Side-chain changes in a minibinder against a ChrR-like cupin

The starting design was a helical minibinder of 86 residues, modelled with its fourth helix lying against a ChrR-like cupin domain-containing protein from Myxococcota. Every structure and every verdict on binding here came from computation, not experiment.

Target sequence: MNTTTFRPQQDQPFETVAPGVHFSFLRRHGGGGGGMTVLVRMEKGARARHHNHPGGEETYLVSGKLRVGERVLSPGDYLWTAPGESHDGYAKEESVFFVVLPGGLDVI

Starting design: SLRRLVERLLEIIRRFLEEFWPGRPDDREAVRRLREIYERKKRGELSDREFLEALLDFLEANPDVHLIIAMMFPEFQDVLRRAGRQ

Leu67, Ile68, Met71 and Met72 on helix 4 covered a hydrophobic patch formed by the target's strand residues Val17, Phe23, Phe25 and Met36. The binder's Leu56, His66 and Gln77 met the target loop running from Leu105 to Val107. Each variant was made from the best design so far, called the parent.

The first variant put glutamine in place of Met72, which rested on target Val17. It scored level with the parent and was not kept. Gln72 only grazed target Val17 and Ala18, while the binder's Phe20 picked up Val17, perhaps making up the difference.

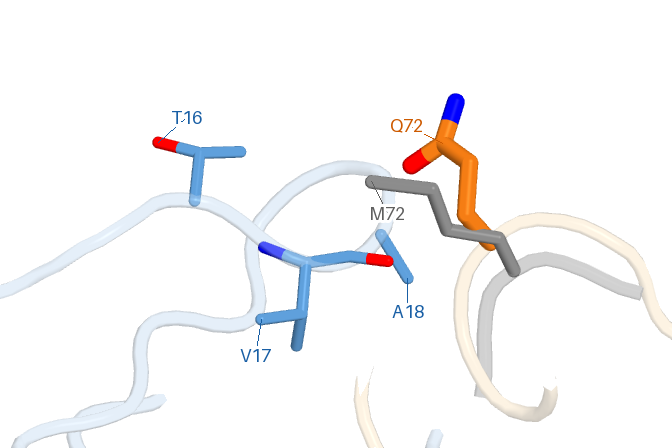
Glutamine in place of Met72 near target Val17 and Ala18, with the old side chain gray, the new one orange and target residues blue. In every panel, a dashed line is a polar contact in that particular model; the discussion ignores those that don't recur across predictions.

Next came lysine in place of Gln77, a helix 5 residue hydrogen-bonded to the backbone of target Asp106. The change was predicted to be strongly deleterious. No reliable pose emerged, so loss of that bond is only a possible cause.

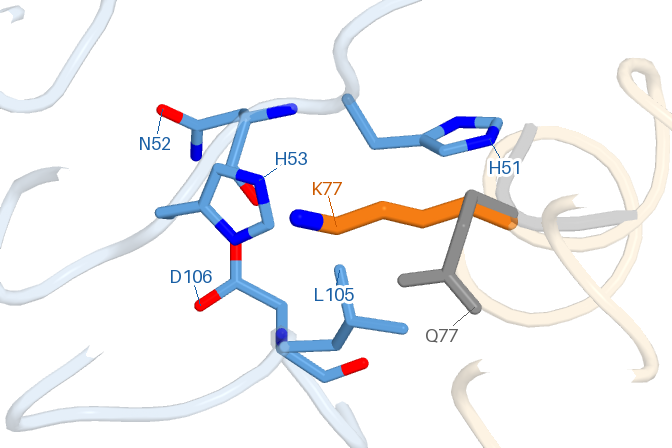
Lysine in place of Gln77, overlaid on the parent's pose near target Asn52 and Asp106.

On helix 4, valine in place of Leu67 came with arginine in place of Ala70. Leu67 touched target Phe23, Phe25, Met36 and Leu105, while Ala70 lay against target His51 and made a backbone hydrogen bond to it. The variant scored far below the parent and could not be placed with confidence. Lost hydrophobic coverage or crowding by arginine could have been responsible.

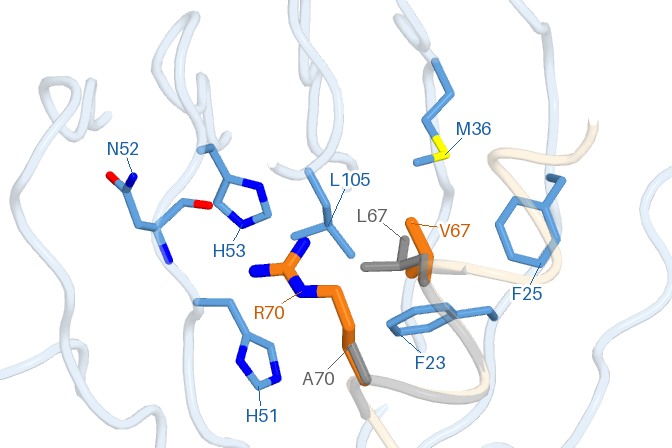
Valine in place of Leu67 and arginine in place of Ala70, overlaid on the parent's pose near target Phe23, Phe25 and His51.

Another variant had isoleucine in place of Asp27 on helix 2 and arginine in place of Glu60 on helix 3. Asp27 had no steady target partner, and Glu60 only brushed target Gly32 and Val107. The pair scored above the parent and was carried forward. Ile27 settled against target Glu15 and Phe25, and Arg60 against target Val107. The binder's Gly23 gained a backbone hydrogen bond to target Glu15, and its Arg24 reached target Pro13, though close to the like charge of target Arg7. The broader interface probably helped, but neither change was tested alone.

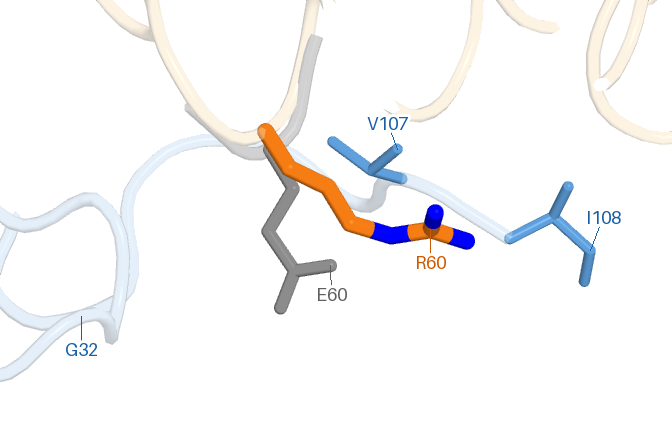
Arginine in place of Glu60, with target Gly32, Val107 and Ile108.

Arginine was then tried in place of Leu56, which now leaned from helix 3 onto target Val107 and Ile108. This was predicted to be neutral, and leucine stayed. Arg56 reached the same residues, presumably through the hydrocarbon stretch of its side chain.

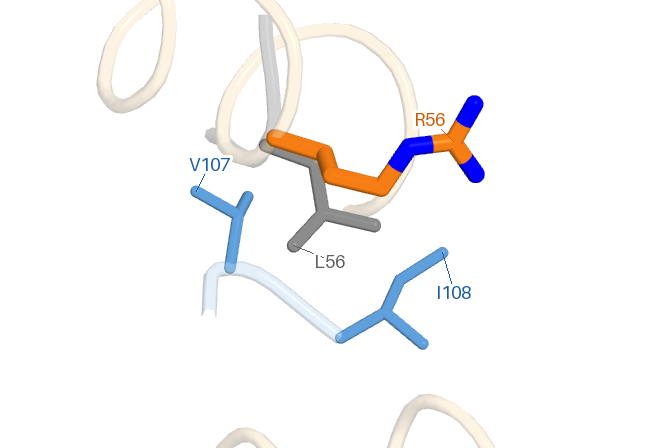
Arginine in place of Leu56 beside target Val107 and Ile108.

Isoleucine went in place of His66, the helix 4 residue lying against target Leu105 and Val107. The result scored far below the parent. Ile66 kept those neighbours and the binder's Gln77 gained target Leu105, but Leu56 and Arg60 both came away from target Val107. Histidine's flat, polar ring may help seat this loop against helix 3.

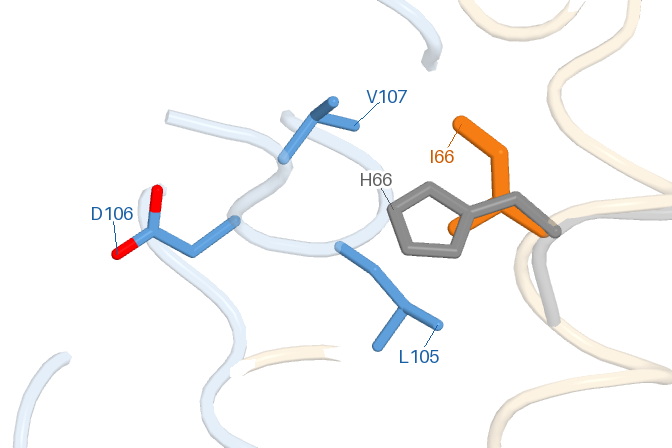
Isoleucine in place of His66, with target Leu105, Asp106 and Val107.

Serine in place of Asp64 was paired with tyrosine in place of Gln77. In this parent, Asp64 on helix 4 touched target Phe25 and formed a salt bridge with target Arg28, while Gln77 bonded to the target's Asp106 backbone. Together the changes were predicted to be deleterious. Ser64 kept Phe25 but lost the bridge. Tyr77 lay against target Asn52 and Asp106, with a hydrogen bond to the latter replacing the original backbone bond. Either loss could have mattered.

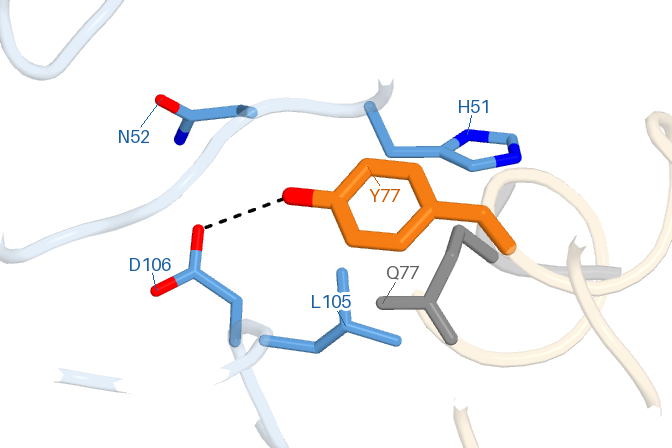
Tyrosine in place of Gln77 near target Asn52 and Asp106.

Tryptophan in place of Leu59, a helix 3 residue just reaching target Val107, was combined with isoleucine in place of His66, the neighbour of target Leu105 and Val107. This variant scored far below the parent. Its pose was uncertain, and since Ile66 had been costly alone, the tryptophan's own effect remained unclear.

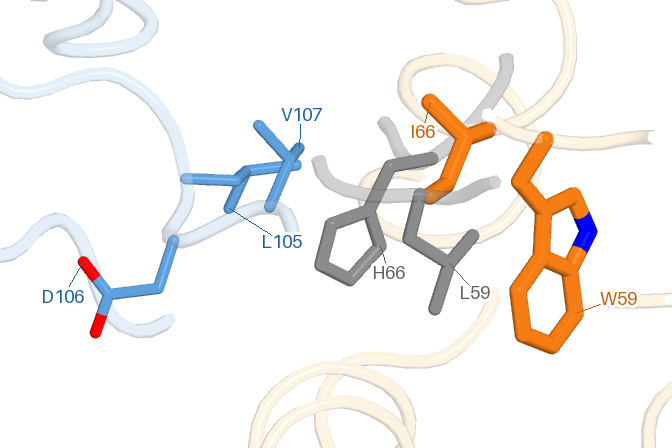
Tryptophan in place of Leu59 and isoleucine in place of His66, near target Leu105 and Val107.

Methionine in place of Leu56 altered the contact with target Val107 and Ile108. It scored about the same as the parent, which was retained. Met56 covered the same residues, as might be expected of a similarly sized hydrophobic side chain.

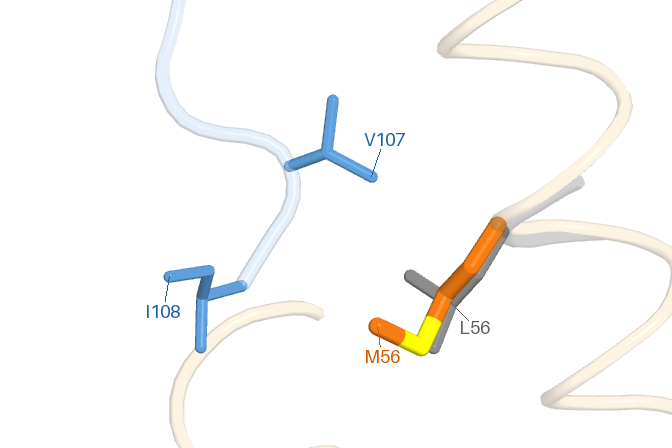
Methionine in place of Leu56 beside target Val107 and Ile108.

Arginine in place of Gln77 replaced the side chain bonded to the backbone of target Asp106. The prediction was deleterious. Arg77 lay against target His51 and Asn52 instead, suggesting that packing there was a poor substitute for glutamine's hydrogen bond.

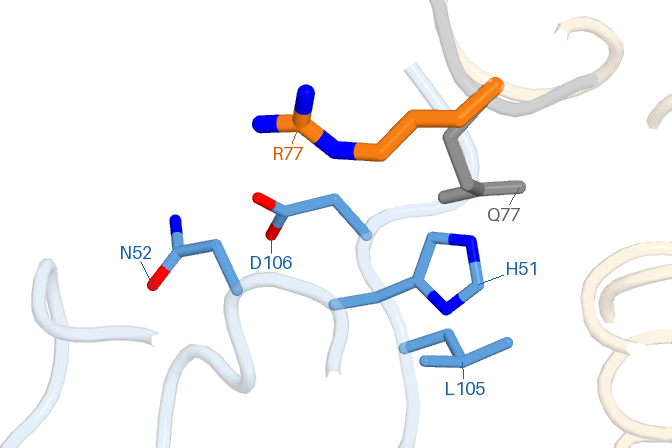
Arginine in place of Gln77, with target His51, Asn52 and Asp106.

The next variant carried tryptophan in place of Leu56, which touched target Val107 and Ile108, and glutamate in place of Asn62, a loop residue that skimmed target Arg28. It scored below the parent. Trp56 kept leucine's partners, Glu62 formed a salt bridge with Arg28, and Gln77 gained target Leu105. However, the binder's Pro63 left target Gly34, and its Arg24 moved off target Arg7 and lost a hydrogen bond to the target's Phe25 backbone. These shifts may have outweighed the new bridge.

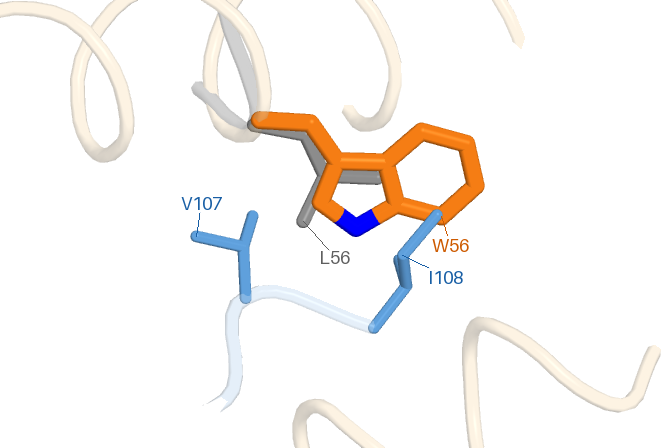
Tryptophan in place of Leu56 beside target Val107 and Ile108.

Tyrosine in place of Gly23 came with aspartate in place of His66. The loop glycine made a backbone hydrogen bond to target Glu15, and the histidine rested on target Leu105 and Val107. The combination was predicted to be strongly deleterious and gave no dependable pose. A charge against hydrophobic residues and added bulk in the binder's loop are both plausible causes.

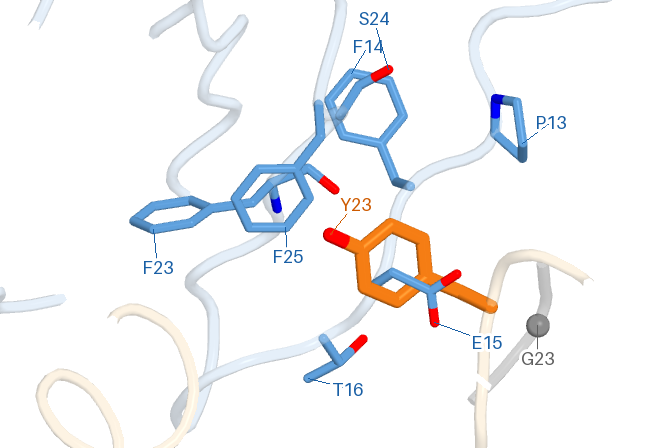
Tyrosine in place of Gly23, overlaid on the parent's pose near target Phe14 and Glu15.

Glutamate in place of Asp64 lengthened the acid that touched target Phe25 and paired with target Arg28. This variant scored far above the parent and took its place. Glu64 kept the same partners, and the binder's Leu56 lost target Ile108, so the contacts alone do not explain the gain. The extra methylene may have allowed a better salt-bridge geometry.

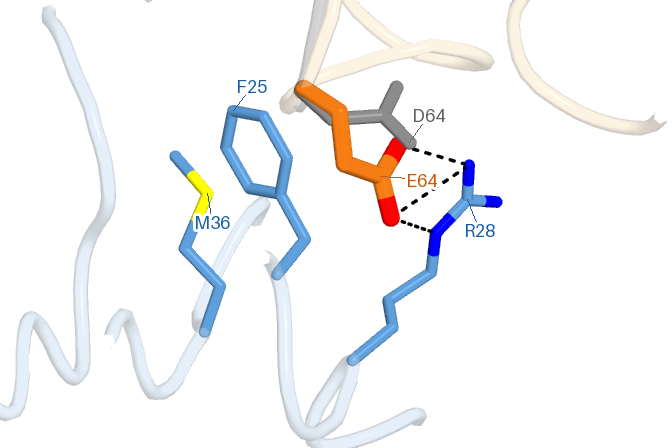
Glutamate in place of Asp64, with target Phe25, Arg28 and Met36.

Asparagine was put in place of Gly23, whose backbone bonded to target Glu15. It scored far below the new parent. Asn23 found no steady partner, and the binder's Phe20 and Arg24 also lost hold of Glu15, suggesting that the surrounding loop had shifted.

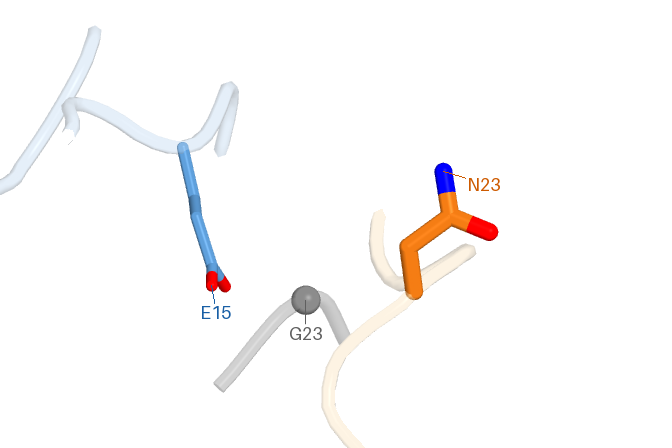
Asparagine in place of Gly23 near target Glu15.

Lysine in place of Trp21, a loop residue in faint contact with target Glu15, was then combined with asparagine in place of Gly23, that glutamate's hydrogen-bond partner. The pair was predicted to be beneficial, and this variant became the parent. Lys21 hardly reached Glu15, but Asn23 kept the backbone bond to it and added a hydrogen bond to the backbone of target Phe14. Only position 21 differed from the preceding variant, so that change made asparagine workable, perhaps by letting the loop settle differently.

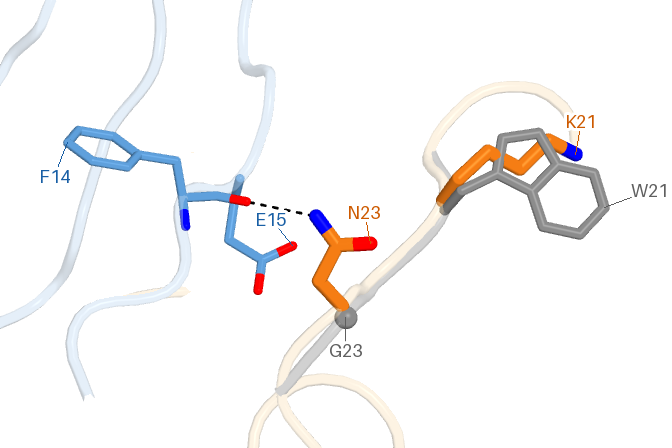
Lysine in place of Trp21 and asparagine in place of Gly23, with target Phe14 and Glu15.

Lysine in place of Phe20, a loop residue resting on target Glu15, accompanied methionine in place of Glu64, the partner of target Phe25 and Arg28. The variant scored far below the parent. Lys20 formed a salt bridge with Glu15 and a hydrogen bond to the target's Thr16 backbone. Met64 touched both of glutamate's partners but could not form its salt bridge, a likely cost, although the changes were not separated.

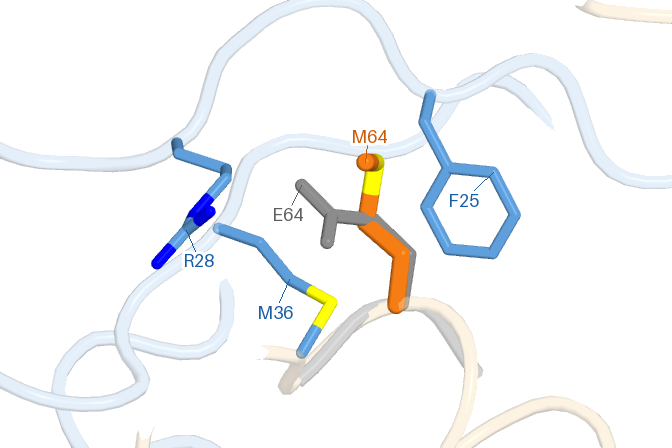
Methionine in place of Glu64 near target Phe25 and Arg28.

Lysine in place of Glu64 was tried with threonine in place of Ile68. Both old residues touched target Phe25, with Glu64 also bridging to target Arg28 and Ile68 covering target Val17. The prediction was strongly deleterious. Lys64 kept only Phe25 and Thr68 only Val17, so lost charge pairing and thinner hydrophobic packing may both have contributed.

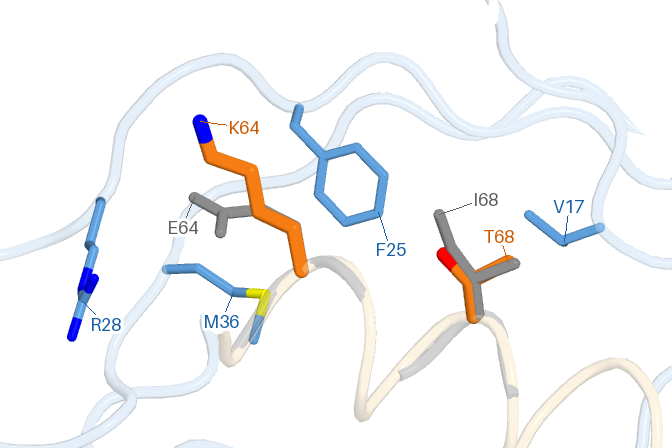
Lysine in place of Glu64 and threonine in place of Ile68, with target Val17, Phe25 and Arg28.

Threonine went in place of Asn62, at the fringe of target Arg28. The change was predicted to be neutral and was not kept. Thr62 stayed just as peripheral, and a new contact between the binder's Pro63 and target Met36 brought no evident advantage.

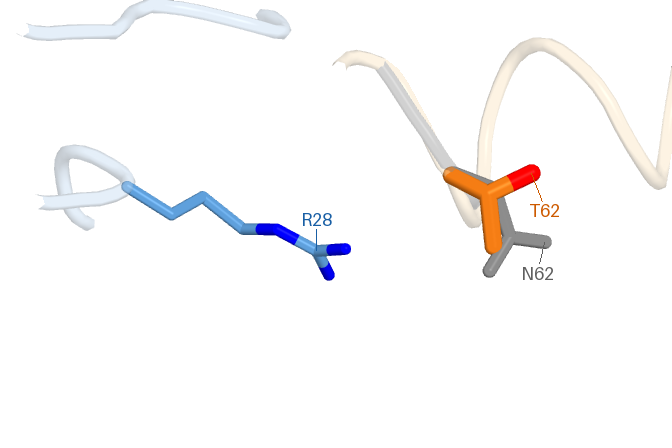
Threonine in place of Asn62 near target Arg28.

Arginine in place of Glu64 reversed the charge facing target Phe25 and Arg28. It scored below the parent. Arg64 still touched both, but the salt bridge had given way to neighbouring positive charges, which probably repelled each other.

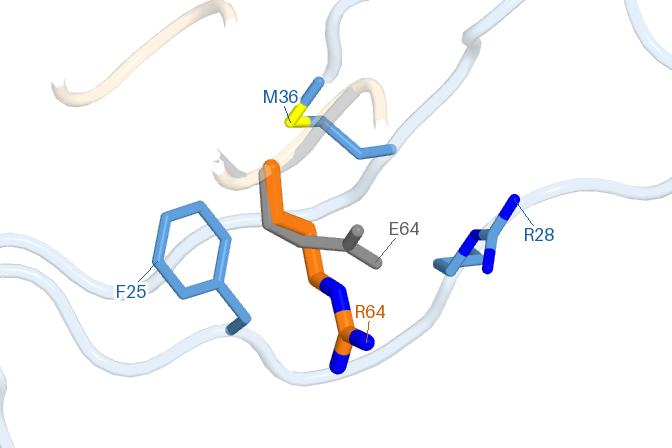
Arginine in place of Glu64, with target Phe25, Arg28 and Met36.

The best design overall carried Lys21, Asn23, Ile27, Arg60 and Glu64. It scored far above the start, and its interface was predicted with confidence.

Final design: SLRRLVERLLEIIRRFLEEFKPNRPDIREAVRRLREIYERKKRGELSDREFLEALLDFLRANPEVHLIIAMMFPEFQDVLRRAGRQ

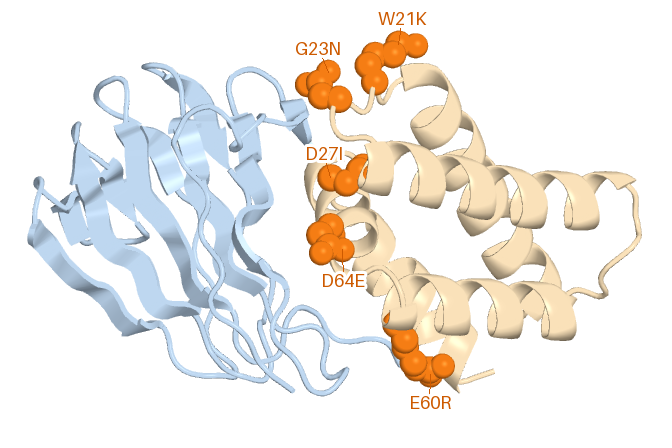
The final complex, with the target pale blue, the binder pale orange and the side chains that differ from the start as orange spheres.

For this target, the predictions favor a binder that covers the strand patch with hydrophobic side chains such as Leu67, Ile68 and Met71, and keeps small Ala70 against target His51, though none of these was varied alone. They favor an acid at position 64 facing target Arg28, with glutamate well ahead of aspartate. Along the target's Leu105 to Val107 loop, they prefer histidine at binder position 66 and glutamine at 77 to bond with the backbone. Ile27 with Arg60 is favored as a pair, as is Lys21 with Asn23 near target Phe14 and Glu15. Binder positions 56, 62 and 72 tolerated the single changes tried.

The predictions argue against removing or reversing the charge at 64, replacing His66 with isoleucine, putting a basic residue at 77, or introducing Asn23 while Trp21 remains. They also caution against judging a design by a new salt bridge when existing contacts are lost alongside it.